The target is an acyl-CoA thioesterase, an enzyme that cleaves acyl groups from coenzyme A. Its binding site spans helix, strand and loop surfaces, and the binder is a nanobody. Structures and outcomes alike are computed rather than measured, so read every change in binding as a prediction.

Target sequence: MTAEAPTAPALSHGRLVPVTVHFDDLDALGLLHNARYPVMVERAWTELWAGHGVRFEGDWEAAGDACNAVRELTIGYEAPVTRPGAYAVHLWLDRLGTTGLTYGFRFCSADGATTYARGTRVLVRLDARTLRPAPWSEAFRTAGRALLRPAD

Starting nanobody: QVQLQESGGGLVQAGGSLRLSCTASGRTFSIYTMGWFRQAPGKEREFVATVSSNGSKTDYADSVKGRFTISRDNAKNTVYLQMNSLKPEDTAVYYCAAFKKLGGSFTIIELYWGQGTQVTVSS

Predicted structure:
Amino acid sequence: MTAEAPTAPALSHGRLVPVTVHFDDLDALGLLHNARYPVMVERAWTELWAGHGVRFEGDWEAAGDACNAVRELTIGYEAPVTRPGAYAVHLWLDRLGTTGLTYGFRFCSADGATTYARGTRVLVRLDARTLRPAPWSEAFRTAGRALLRPAD
Amino acid sequence: QVQLQESGGGLVQAGGSLRLSCTASGRTFSIYTMGWFRQAPGKEREFVATVSSNGSKTDYADSVKGRFTISRDNAKNTVYLQMNSLKPEDTAVYYCAAFKKLGGSFTIIELYWGQGTQVTVSS
Repeated sequence: MTAEAPTAPALSHGRLVPVTVHFDDLDALGLLHNARYPVMVERAWTELWAGHGVRFEGDWEAAGDACNAVRELTIGYEAPVTRPGAYAVHLWLDRLGTTGLTYGFRFCSADGATTYARGTRVLVRLDARTLRPAPWSEAFRTAGRALLRPAD
Repeated sequence: QVQLQESGGGLVQAGGSLRLSCTASGRTFSIYTMGWFRQAPGKEREFVATVSSNGSKTDYADSVKGRFTISRDNAKNTVYLQMNSLKPEDTAVYYCAAFKKLGGSFTIIELYWGQGTQVTVSS
């Protein structure tokens, strides 16, 4: 019998997106700096949507659903990250509106078992030509519905 | 946190040229993508041009391509819009914008606007 860690708990909702913590992400105390978590969460979010054809690169006017603004970020830090290596971001939607959404996140171990930080981010989709709120595309909404957290 | 001040607007005849300037104060200018938007009377604000933080990538609205050039001087914390071959439909208030984007994405985490400068093109 090996002393291997138990298998990860099954997710009840959302997706795990792999991320890597590099040695140079750690601060002088050997901890993942608090400012790195939001950046890593956004990268995981971008990666998730690239798989659904949302382009985060290209010409300004062609940005589509990728053109959005962060209205709010809430993050709670639960345990320190002290080692480089493989981790994950657990992502789901709490709300999907016409021009906005709220997504939840959990920065966790690669298997999802240990939580290091969690929170939410509110996005407003923008028309890149006007920078006013605009509806998410139907393709985006369809993919997003699959990520909605079930109601209590 | 970032304050933007436009200058260089005014009255010009069709076919003429103007150069708009926008100077930033507050935070480090070199981390922002800079842009110009405009709003004509009775119309929605519209995109004109953007320039990346290091100046290497520019984008233009189709209506201004070939006539307008955006550039920046990070040492002077200033972005410019050179407007040539002006037409009466270019008449608008021109707004400078500064964007802090997350990664290389179009997700905006900070957005600042200037007060605007009037450009009037007479026929």

Numbering is sequential along each chain, and residues are the nanobody's unless marked as the target's. Each mutant is built on the current lead, initially the starting nanobody.

## Mutant 1

Is F106K/I108Y a stronger binder? No, it is predicted to be far weaker. In CDR3, F106 rests against target F56, W60, A63, A66 and C67, while I108 pairs its backbone with target N68 and V70. The mutant cannot be placed reliably, so neither the new charge nor the added bulk can be singled out.

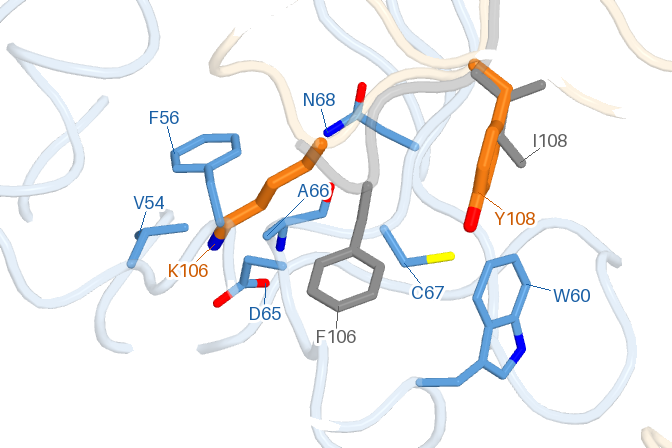
F106K/I108Y laid onto the earlier pose, with old side chains gray, new ones orange and target residues, including F56, W60 and N68, blue. Throughout, dashed lines are the polar contacts of just the one model drawn; the text counts only contacts that most of the models share.

## Mutant 2

Is T107V stronger than the current lead? No, modelled binding is far weaker. T107 in CDR3 hydrogen-bonds to target E42 and N68. Valine has a similar shape but no hydroxyl, which probably explains why no dependable binding arrangement emerges.

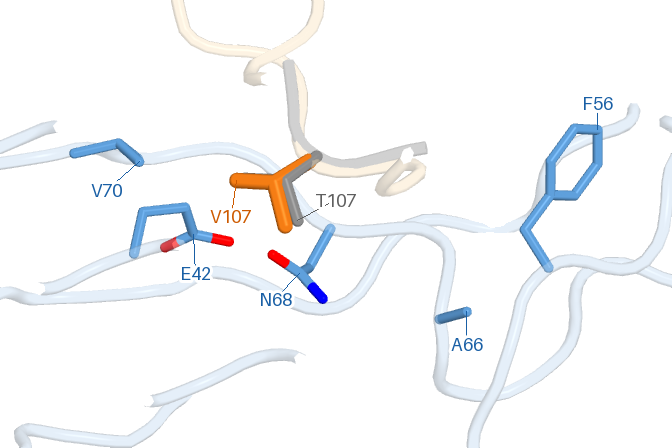
T107V beside target E42, N68 and V70.

## Mutant 3

True or false: K101M costs some binding. False; it gains predicted binding and becomes the current lead. K101 in CDR3 makes no lasting contact, whereas methionine lies against target W60. A flexible, nonpolar side chain plausibly suits that indole ring better.

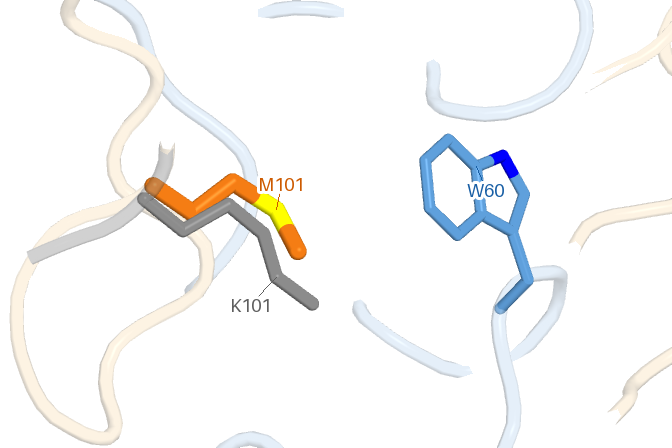
K101M beside target W60.

## Mutant 4

Can you tell whether F106G/I109T damages the interface? It is predicted to benefit binding, and both CDR3 mutations are kept. G106 gives up phenylalanine's broad packing, and T109 only grazes target V70, where isoleucine packs. However, M101 now reaches target F56, and nanobody D59 gains contact with target D59 and a hydrogen bond to the target E61 backbone. Smaller residues may let their neighbours settle closer, though neither mutation is tested alone.

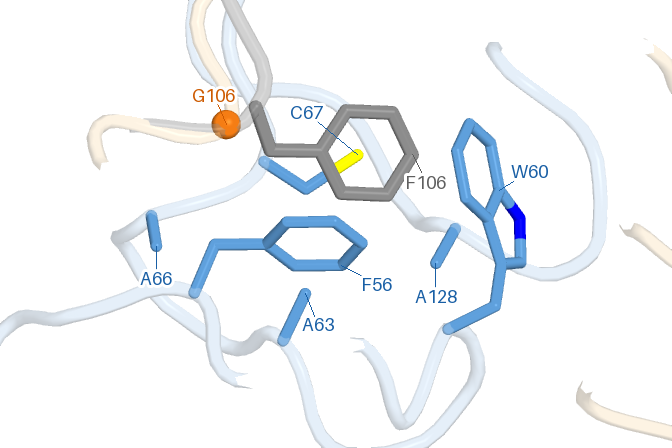
F106G among target F56, W60, A63 and C67.

## Mutant 5

Does L102F weaken or strengthen binding? Neither; computed binding is about steady, and leucine stays. L102 in CDR3 touches target E42, and phenylalanine also reaches target V39 and R43. Extra contact with this largely charged patch apparently adds little.

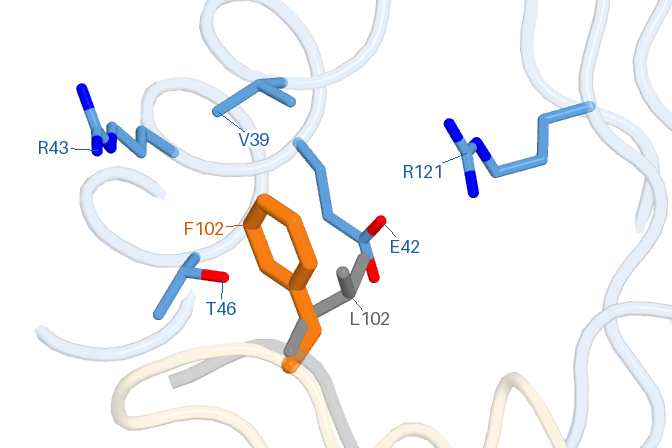
L102F near target V39, E42 and R43.

## Mutant 6

Does D59E/I108R hold the target more tightly? Seemingly not; its predicted grip loosens greatly. Nanobody D59 in CDR2 hydrogen-bonds to the backbone of target W60 and E61, while I108 sits against target A69. Glutamate may overreach, or arginine may suit a nonpolar contact poorly, but the mutant's placement is too uncertain to tell.

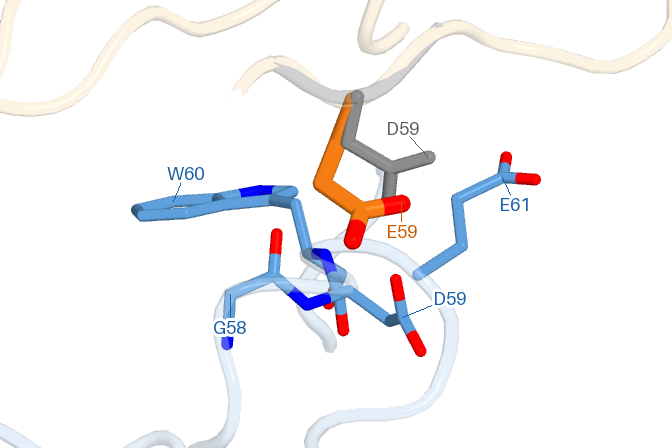
D59E laid onto the earlier pose, near target D59, W60 and E61.

## Mutant 7

Is G103P/S105V a stronger binder? No, it is expected to bind about as well, so the current lead stands. In CDR3, P103 brushes target T46 as glycine does. V105 keeps serine's contact with target T46 but loses its hydrogen bond to target E42, suggesting that bond is dispensable.

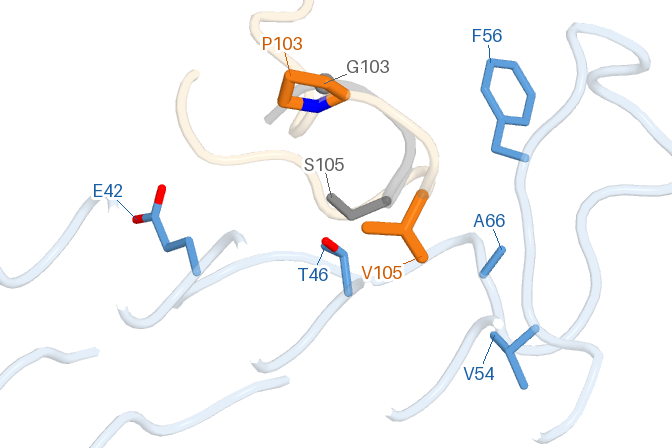
G103P/S105V near target E42, T46 and F56.

## Mutant 8

Is I108L stronger than the current lead? No, it is modelled as weaker. Leucine keeps the backbone pairing with target N68 and V70 and the contact with target A69. Elsewhere, G106 and L111 gain contacts, but G104 loses its backbone hydrogen bond to target F56. Isoleucine's branching near the backbone favors strand geometry and may hold CDR3 in a better shape.

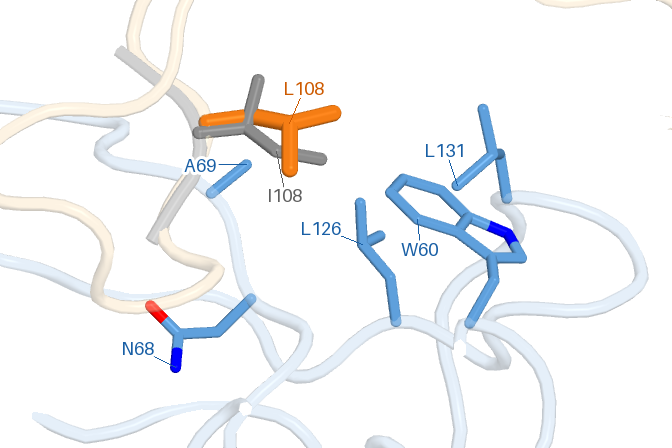
I108L beside target N68, A69 and L131.

## Mutant 9

True or false: T58P/G104A costs some binding. True, predicted binding drops. In CDR2, proline loses threonine's light touch on target G58, and neighbouring D59 loses its hydrogen bond to the target E61 backbone. A104 retains the backbone bond to target F56. Proline may distort CDR2, although alanine could contribute to the loss.

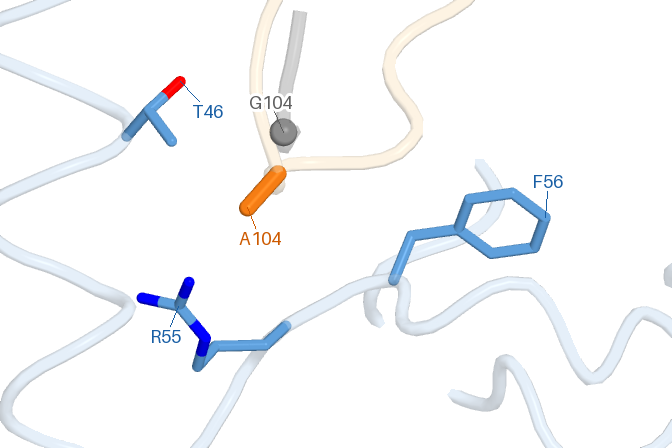
G104A near target T46, R55 and F56.

## Mutant 10

Can you tell whether G106R damages the interface? Yes, binding is expected to suffer badly. Arginine presses against target F56, which glycine only skims, but M101 and G104 lose their contacts with that residue. Nanobody D59 also loses its bond to target E61. The long, charged side chain seems to displace more useful interactions.

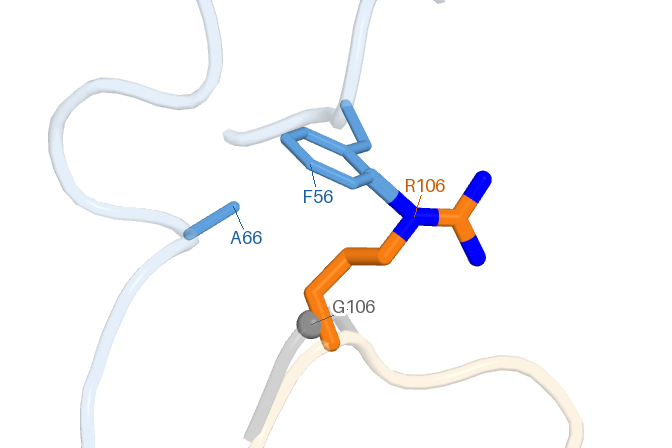
G106R beside target F56 and A66.

## Mutant 11

Does D59N/G106D weaken or strengthen binding? It sharply weakens computed binding. N59 hydrogen-bonds to the target backbone at G58 instead of W60 and E61. D106 bonds to the target F56 backbone, while G104 loses its own bond there. New contacts from L102, G103 and S105 suggest that CDR3 shifts, without making up the loss.

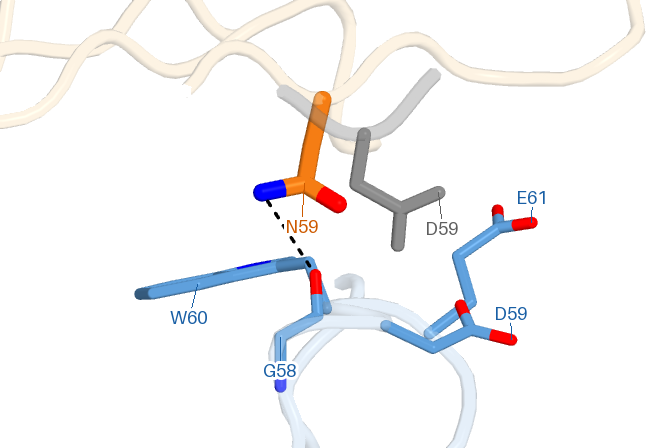
D59N near target G58, D59, W60 and E61.

## Mutant 12

Does G106W/I108L hold on more tightly? Seemingly not; its modelled grip is far looser. Tryptophan spreads across the target loop around F56 and W60, and L108 keeps isoleucine's contacts. Yet M101, G104 and D59 lose the same contacts as with G106R, suggesting crowding. I108L is unfavorable alone, so it may share the cost.

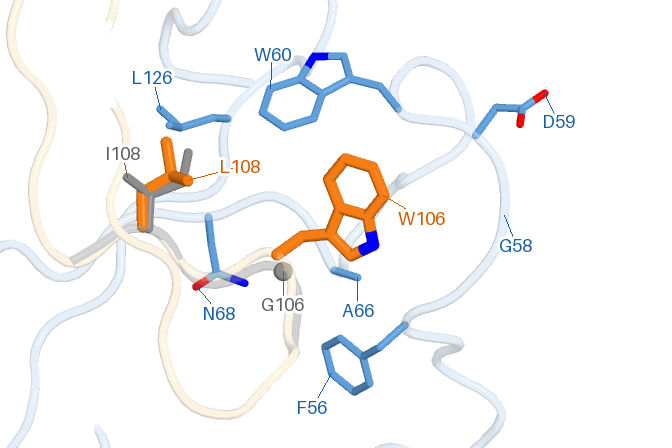
G106W/I108L among target F56, W60, A66 and N68.

## Mutant 13

Is G104L/S105Y a stronger binder? No, it is predicted to be weaker. Y105 stays against target T46 and trades serine's hydrogen bond to target E42 for one to target R55. L104 loses the backbone bond to target F56. This stretch of CDR3 may accommodate bulky residues poorly.

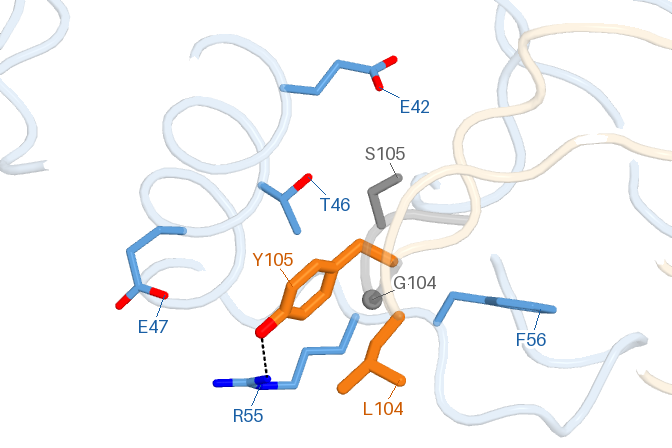
G104L/S105Y near target E42, T46, R55 and F56.

## Mutant 14

Is T50M/T107N stronger than the current lead? No, computed binding is far weaker. T50 in CDR2 lies against target W60, and T107 hydrogen-bonds to target N68. Either larger replacement could spoil a close fit, but without a trustworthy arrangement for the mutant, the cause stays open.

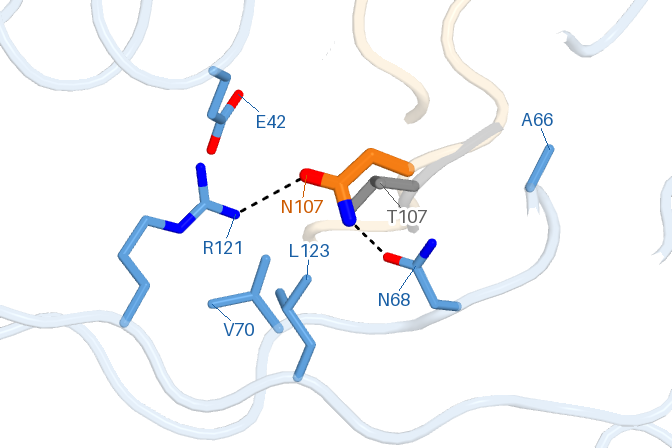
T107N near target E42, N68 and V70.

## Mutant 15

True or false: T50H costs some binding. True, much of the predicted binding is lost. No convincing complex forms in the model. Threonine's place against target W60 probably has too little room for a histidine ring, an inference consistent with the mutant containing T50M.

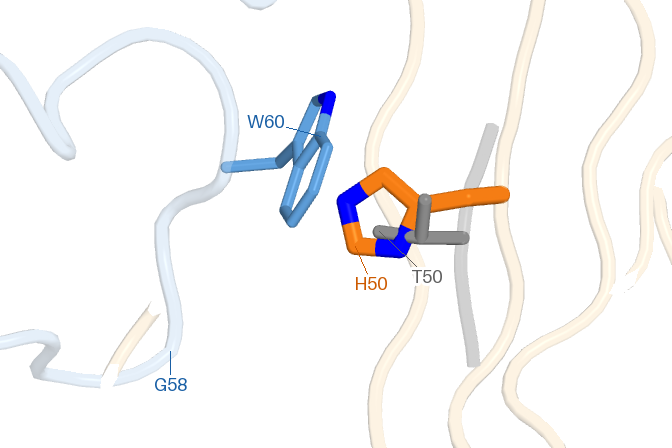
T50H beside target G58 and W60.

## Mutant 16

Can you tell whether S53R/S105G damages the interface? It is expected to benefit binding, and both mutations join the current lead. Position 53 in CDR2 makes no persistent contact as serine or arginine. G105 gives up the hydrogen bond to target E42 and only brushes target T46 and F56. These contacts do not explain the gain.

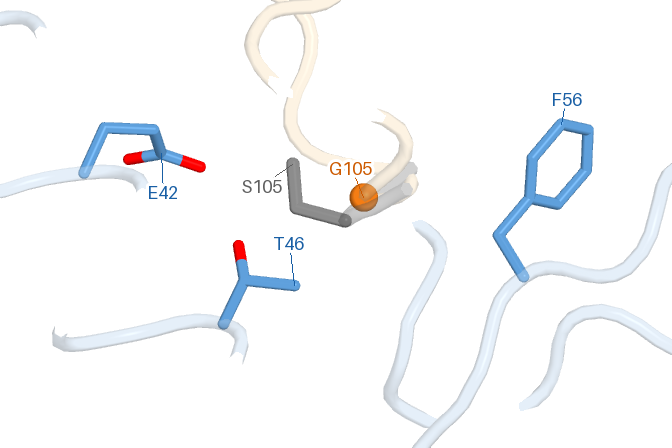
S105G near target E42, T46 and F56.

## Mutant 17

Does G106Y/T107K weaken or strengthen binding? It greatly weakens predicted binding. Tyrosine adds packing around target W60 and hydrogen bonds to the target backbone. K107 replaces threonine's hydrogen bonds with a salt bridge to target E42, but brings its positive charge close to target R121. Nanobody K57 also loses its salt bridge to target D59. Repulsion and displacement may outweigh the new contacts.

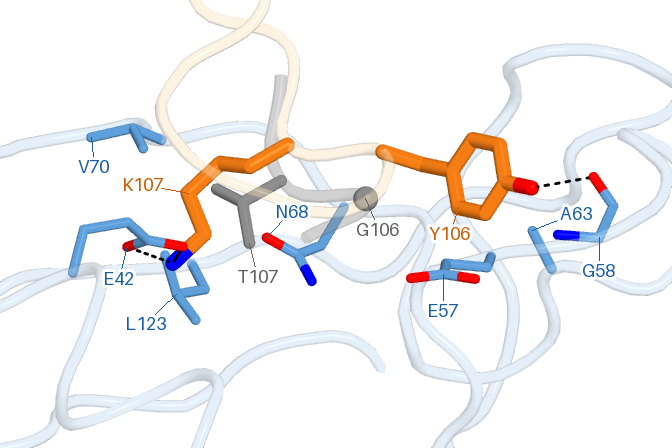
G106Y/T107K among target E42, G58, N68 and V70.

## What the target favors

The best design is mutant 16, which carries S53R/K101M/S105G/F106G/I109T. It has a confidently modelled interface and is predicted to bind far better than the start.

Final sequence: QVQLQESGGGLVQAGGSLRLSCTASGRTFSIYTMGWFRQAPGKEREFVATVSRNGSKTDYADSVKGRFTISRDNAKNTVYLQMNSLKPEDTAVYYCAAFKMLGGGGTITELYWGQGTQVTVSS

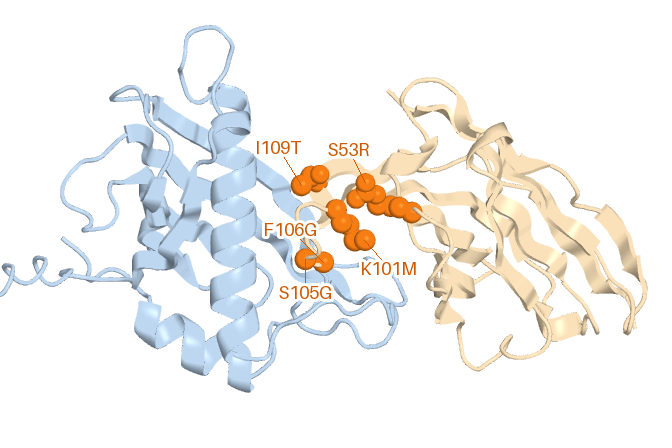
The final complex, with the target pale blue, the nanobody pale orange and side chains that differ from the start as orange spheres.

The predictions favor a largely nonpolar surface around target W60 and L131, supplied by F37, F47, F99, W113 and a compact T50, with M101 spanning target F56 and W60. Along the target strand, they favor threonine at 107, hydrogen-bonded to target E42 and N68, and isoleucine at 108, pairing its backbone with target N68 and V70. Nanobody D59 adds hydrogen bonds to the target backbone, while E44 and K57 form salt bridges with target R132 and D59, respectively.

Small residues are favored at 104 to 106, all glycine in the best design, whereas 102 and 103 tolerate some change. The models argue against enlarging 50, replacing T107 or I108 even conservatively, and putting charge or bulk in place of G106, where new contacts tend to come at the expense of existing ones.